The target is 60S ribosomal protein L23A from Microsporidia, a component of the large ribosomal subunit. Its site spans a helix, neighbouring strands and loops, where lysines and arginines surround exposed hydrophobic side chains.

Target sequence: MDALKKNSGHSRNLVPKVPRNTPNDIILYALTTEKAARCMDQFNTLVFYVEKTSTKPEIKKAITELYGFKVKKVNTLINKHGKKAYVRFDEKDAALEIASRIGAI

The binder is a nanobody with this starting sequence: QVQLVESGGGLVQPGGSLRLSCAASGFTFSDSDDQILGWFRQAPGQGLEAVAAIFVGINDIYYADSVKGRFTISRDNSKNTLYLQMNSLRAEDTAVYYCAADIESLDDPYDEYEYWGQGTLVTVSS

A model of the two together, with the target as the first chain:
Amino acid sequence: MDALKKNSGHSRNLVPKVPRNTPNDIILYALTTEKAARCMDQFNTLVFYVEKTSTKPEIKKAITELYGFKVKKVNTLINKHGKKAYVRFDEKDAALEIASRIGAI
Amino acid sequence: QVQLVESGGGLVQPGGSLRLSCAASGFTFSDSDDQILGWFRQAPGQGLEAVAAIFVGINDIYYADSVKGRFTISRDNSKNTLYLQMNSLRAEDTAVYYCAADIESLDDPYDEYEYWGQGTLVTVSS
């Protein structure tokens, strides 16, 4: 009985549940502080708070899916407010372009 | 009161080397802080360009494409000093070089401080 619930049985929906690792489940919001703005302008880098259990590959994939720019590098740190991600892009001015699209600048 | 004091600029021939230093006082470099420590430059008639930076809290380093492979940024926490080793210097590296720090409060990431030095002139001429 429980074996039938482990996969499709835990959900009786004919429509698959939203995956827990969708971009919006991983990328919470972009920082718009003055430091974050300088990162956009001078280092081609966006700063986000992300879901605290997310990994660098998951963050990289989510950002690429959301905005369509190739991510060069993701670095993370944890502070008392959550998990912060510094996302650097390959294409010149990609961080500024994304920031404009999302209204962060 | 935070101060950043640059030194080590001067006149050098193309292909030469210089080492810039930036002594910080009023705050301490920390491995656990979310600080950006960087070198910027401004050539005559040009805008400000980021040259190199250390993202302390994430242990990441940025270099402008124009200096990658020739310049090395580093720091010495015991001396509270940031360095820029500039090798294989070219005429186009002639600029005033500024040290800068973006410091984020440990308690609130929206409580931020930006500090700049007064600059040191580097002239590369044959």

Numbering runs sequentially along each chain, not by an antibody scheme. All complexes are computed models, so every binding outcome is a prediction rather than a measurement. Each variant makes replacements in the template, the best binder so far, and is compared with it.

## Variant 1

Ile58Leu/Tyr62Asp alters the binder's CDR2 loop, where Ile58 lies against target Asn75, Leu77 and Tyr86, and Tyr62 against target Phe43 and Arg88. The variant ranks far worse and cannot be placed reliably. Altered branching, loss of the ring, or both may be responsible.

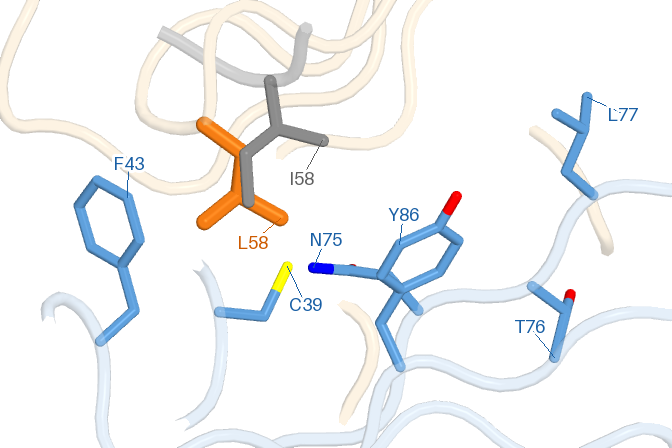
Ile58Leu is shown with the old side chain gray, the new one orange, and target residues, including Asn75, Leu77 and Tyr86, blue. Dashes in these pictures mark polar contacts in a single prediction; the text follows the consensus of the predictions, so the two can differ.

## Variant 2

Ile36Val shortens a CDR1 side chain that touches target Lys35 and Phe43. The modelled interaction gets much weaker, and no dependable arrangement emerges. Only a methyl group is removed, which suggests that close hydrophobic fit matters here.

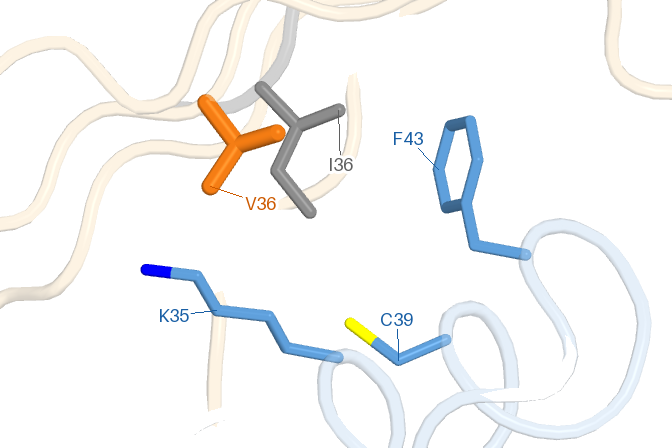
Ile36Val appears beside target Lys35, Cys39 and Phe43.

## Variant 3

Tyr62Ile puts a branched aliphatic group in place of the ring meeting target Phe43 and Arg88. It ranks far worse, with its placement uncertain. Hydrophobicity alone apparently does not suit a position beside a charged arginine.

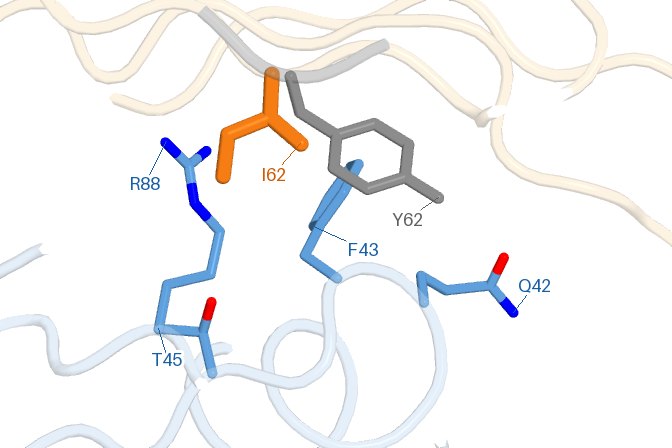
Tyr62Ile is shown with target Phe43 and Arg88.

## Variant 4

Ile58Val/Ile61Trp trims the side chain against target Asn75, Leu77 and Tyr86, and enlarges a residue whose backbone hydrogen-bonds to target Arg88. The modelled interaction weakens greatly. Without a trustworthy complex, the effects of the smaller valine and the bulky tryptophan cannot be separated.

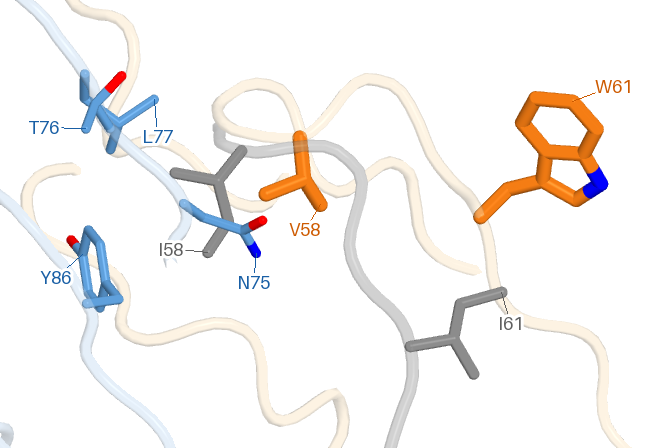
Ile58Val/Ile61Trp is drawn with target Asn75, Leu77 and Tyr86.

## Variant 5

Asp34Asn neutralizes a CDR1 residue that forms salt bridges with target Lys35 and Lys84, touches Leu77 and hydrogen-bonds to Tyr86. This variant ranks far worse and has no settled position. Since asparagine retains similar size and can still hydrogen-bond, the missing charge is the likely cause.

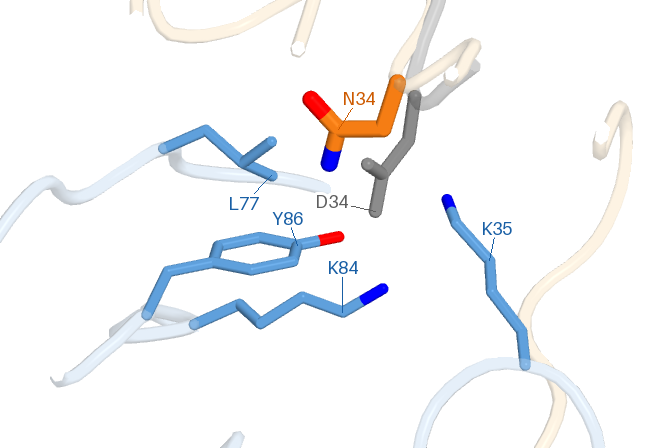
Asp34Asn is overlaid on the template's pose, near target Lys35, Lys84 and Tyr86.

## Variant 6

Tyr62Arg/Asp102Tyr replaces the ring against target Phe43 and Arg88, along with a CDR3 aspartate that touches target Lys35 and pairs with Arg38. The ranking is essentially unchanged, and the template stays.

Binder Arg62 hydrogen-bonds to target Thr45 but sits against the like-charged Arg88, which loses its salt bridge to binder Asp60. The new Tyr102 rests on target Lys35 and Arg38. Gains and losses may cancel.

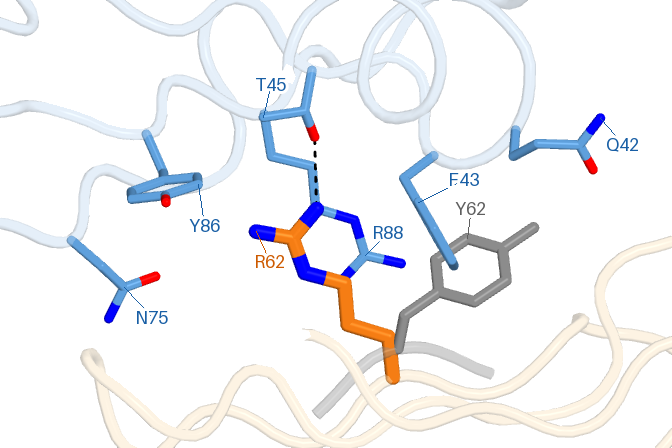
Tyr62Arg appears among target Phe43, Thr45 and Arg88.

## Variant 7

Ile36Val/Gly57Met shortens the contact with target Lys35 and Phe43 and adds a side chain where glycine grazes target Leu77. The modelled interaction is much weaker, its geometry unresolved. Ile36Val alone has a similar effect, so methionine's contribution is unknown.

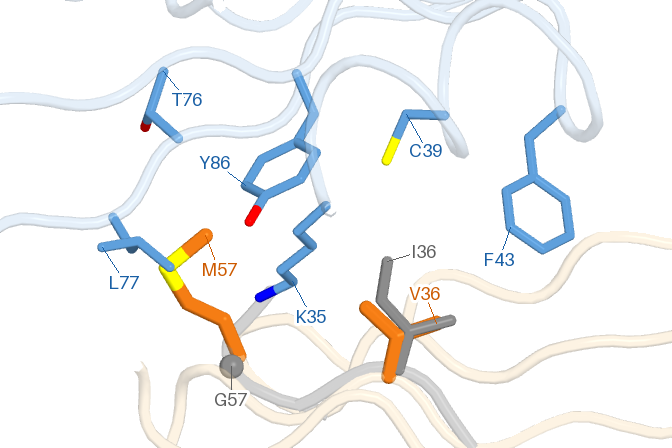
Ile36Val/Gly57Met is overlaid on the template's pose, with target Lys35, Phe43 and Leu77.

## Variant 8

Phe55Tyr adds a hydroxyl to the CDR2 ring nestled against target Phe43 and Tyr86. The result ranks far worse, without a credible binding arrangement. The hydroxyl may crowd this aromatic cluster or be buried without a hydrogen-bond partner.

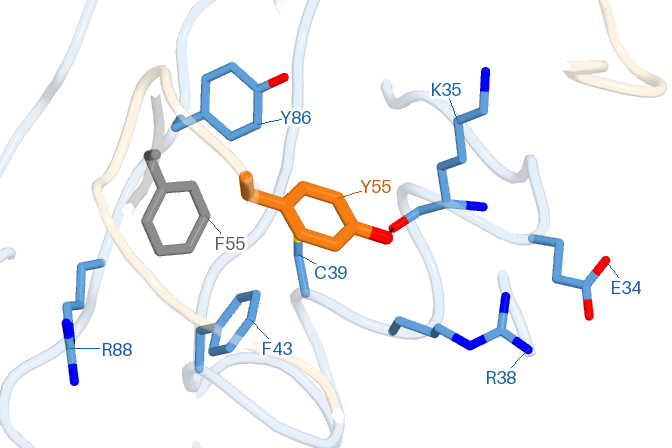
Phe55Tyr is shown among target Cys39, Phe43 and Tyr86.

## Variant 9

Ile36Asp introduces an acid where isoleucine meets target Lys35 and Phe43. The modelled interaction weakens sharply, and the binder's position becomes uncertain. A nearby lysine probably cannot repay the lost hydrophobic contact and the cost of stripping water from a carboxylate.

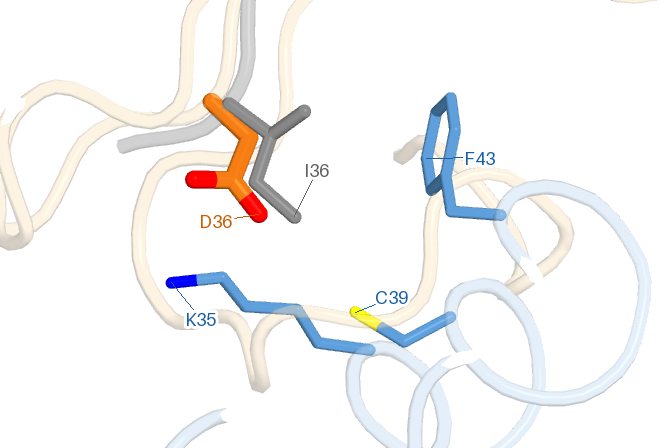
Ile36Asp is overlaid on the template's pose, beside target Lys35 and Phe43.

## Variant 10

Tyr110Asn exchanges a CDR3 ring resting on target Thr33 for a small amide. The variant ranks better and becomes the template.

Asn110 makes no persistent target contact, but binder Leu106 gains a backbone-to-backbone hydrogen bond with target Lys80, and binder Pro109 meets target Asn79. Removing the ring may let the loop settle more comfortably.

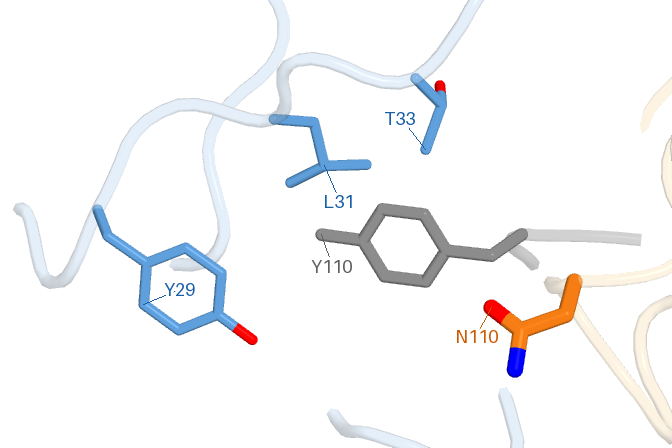
Tyr110Asn is drawn with target Tyr29, Leu31 and Thr33.

## Variant 11

Asp34Lys/Asp107Asn reverses the charge paired with target Lys35 and Lys84, and neutralizes a CDR3 residue that now only brushes target Lys80. It ranks far worse, yielding no reliable complex. Repulsion among the lysines is plausible and agrees with Asp34Asn, although Asp107Asn may contribute.

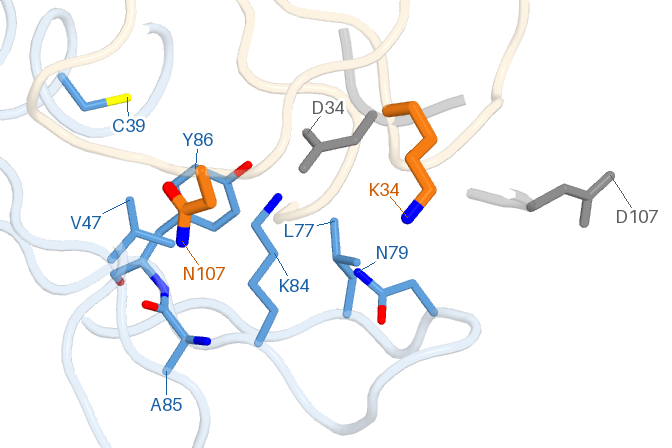
Asp34Lys/Asp107Asn is overlaid on the template's pose, with target Asn79, Lys84 and Tyr86.

## Variant 12

Phe55Met/Glu114Asn replaces the ring against target Phe43 and Tyr86 and a CDR3 acid paired with target Arg38. The modelled interaction gets far weaker, leaving the new contacts undefined. Losing either the flat aromatic surface or the salt bridge could account for this.

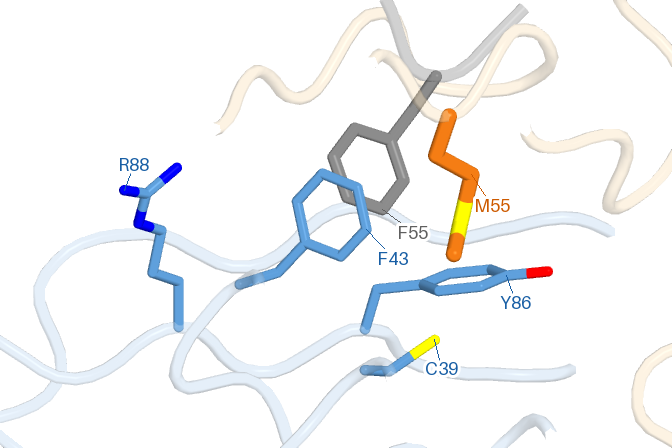
Phe55Met appears beside target Phe43 and Tyr86.

## Variant 13

Tyr62His/Glu104Asp shrinks the ring on target Phe43 and Arg88 and shortens a CDR3 acid bridging target Lys35 and Lys84. The pair ranks far worse.

His62 keeps the old contacts and hydrogen-bonds to target Arg88, but Asp104 has only a backbone hydrogen bond to target Lys35. The binder shifts, and its Asp34 loses the salt bridge to target Lys35 and close fit against Leu77 and Tyr86. The shorter acid may lack reach, though neither replacement is tested alone.

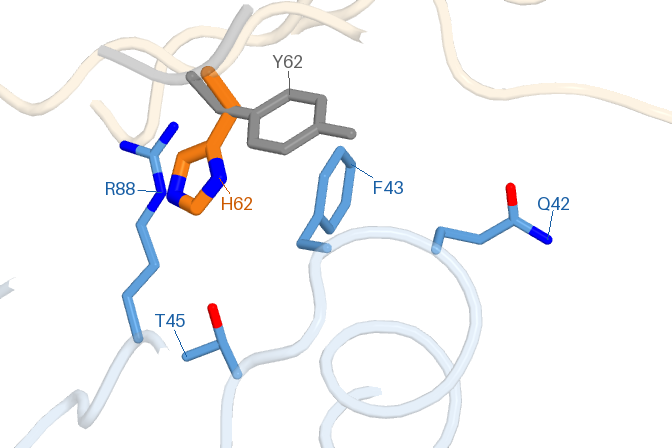
Tyr62His is shown with target Phe43 and Arg88.

## Variant 14

Asp102Phe places a ring where the acid touches target Lys35 and forms a salt bridge with Arg38. The modelled interaction gets stronger, and the replacement joins Tyr110Asn in the template.

Phe102 lies against both target residues, and binder Glu112 gains a hydrogen bond to the backbone of target Glu34, while the contacts gained in variant 10 disappear. Lysine and arginine have long hydrocarbon stems, and covering them may be worth more than the ion pair.

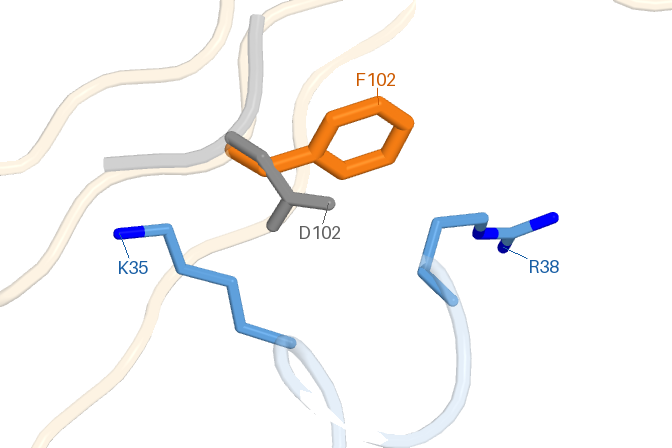
Asp102Phe appears beside target Lys35 and Arg38.

## Variant 15

Tyr62Asp, now alone, substitutes an acid for the ring touching target Phe43 and Arg88. It ranks worse. Asp62 forms a salt bridge with target Arg88 but no longer reaches Phe43, and binder Asp60 fits less closely against target Lys73. The new charge pair seemingly cannot offset the lost packing.

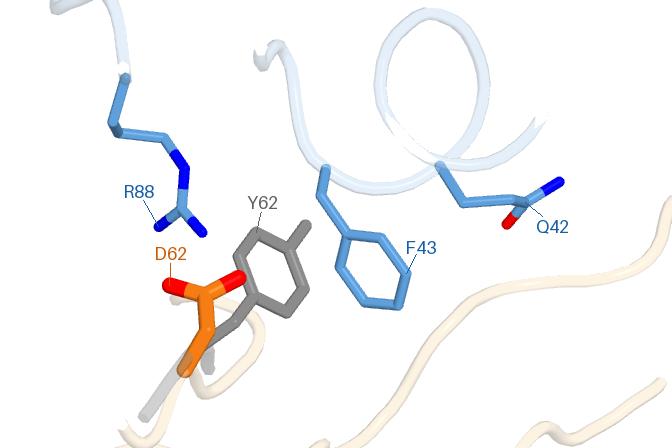
Tyr62Asp is drawn with target Gln42, Phe43 and Arg88.

## Variant 16

Gln35Pro/Ile58Val changes a CDR1 residue in marginal contact with target Lys35 and trims the side chain against target Asn75, Leu77 and Tyr86. The modelled interaction strengthens, and both replacements are kept.

Pro35 remains peripheral, while Val58 retains the old contacts and adds target Thr76. Target Lys80 gains a hydrogen bond with the backbone of binder Leu106 and a salt bridge with binder Asp107. Proline may stiffen CDR1, or valine may fit the strand better, but neither can be credited alone. Valine's acceptability here casts suspicion on Ile61Trp in variant 4, although the templates differ.

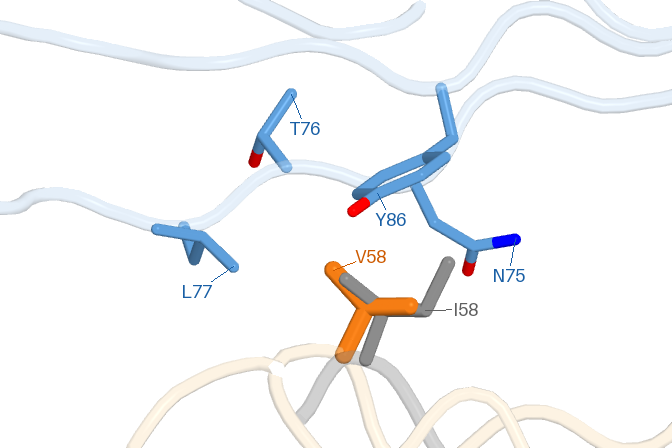
Ile58Val is shown with target Asn75, Thr76, Leu77 and Tyr86.

## What the target wants

The best design carries Gln35Pro/Ile58Val/Asp102Phe/Tyr110Asn. It ranks far better than the start, and its interface is predicted with confidence.

Final sequence: QVQLVESGGGLVQPGGSLRLSCAASGFTFSDSDDPILGWFRQAPGQGLEAVAAIFVGVNDIYYADSVKGRFTISRDNSKNTLYLQMNSLRAEDTAVYYCAAFIESLDDPNDEYEYWGQGTLVTVSS

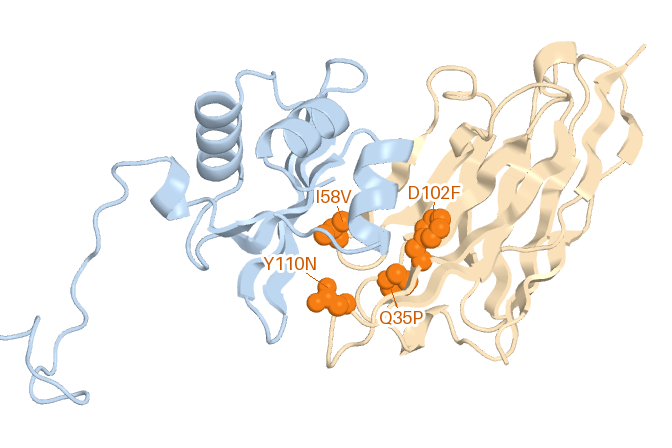
The whole final complex shows the target in pale blue and the binder in pale orange, with side chains that differ from the start as orange spheres.

The predictions favor a closely fitted hydrophobic centre. Binder Ile36, Phe55 and Tyr62 gather around target Phe43, while Val58 covers the strand around target Leu77. Around this centre they favor acids: binder Asp34 and Glu104 pair with target Lys35 and Lys84, binder Asp60 with target Lys73 and Arg88, and binder Glu114 with target Arg38. Of these acids, only Asp34 is tested alone.

Charge matching is not always preferred. In CDR3, the models favor an aromatic ring at 102, against target Lys35 and Arg38, and a small polar residue at 110.

The predictions argue against removing the charge at binder position 34, shortening or charging 36, adding a hydroxyl at 55, and exchanging the ring at 62 for isoleucine or aspartate. Evidence from paired replacements also cautions, less firmly, against a bulky residue at 61 or a shorter acid at 104.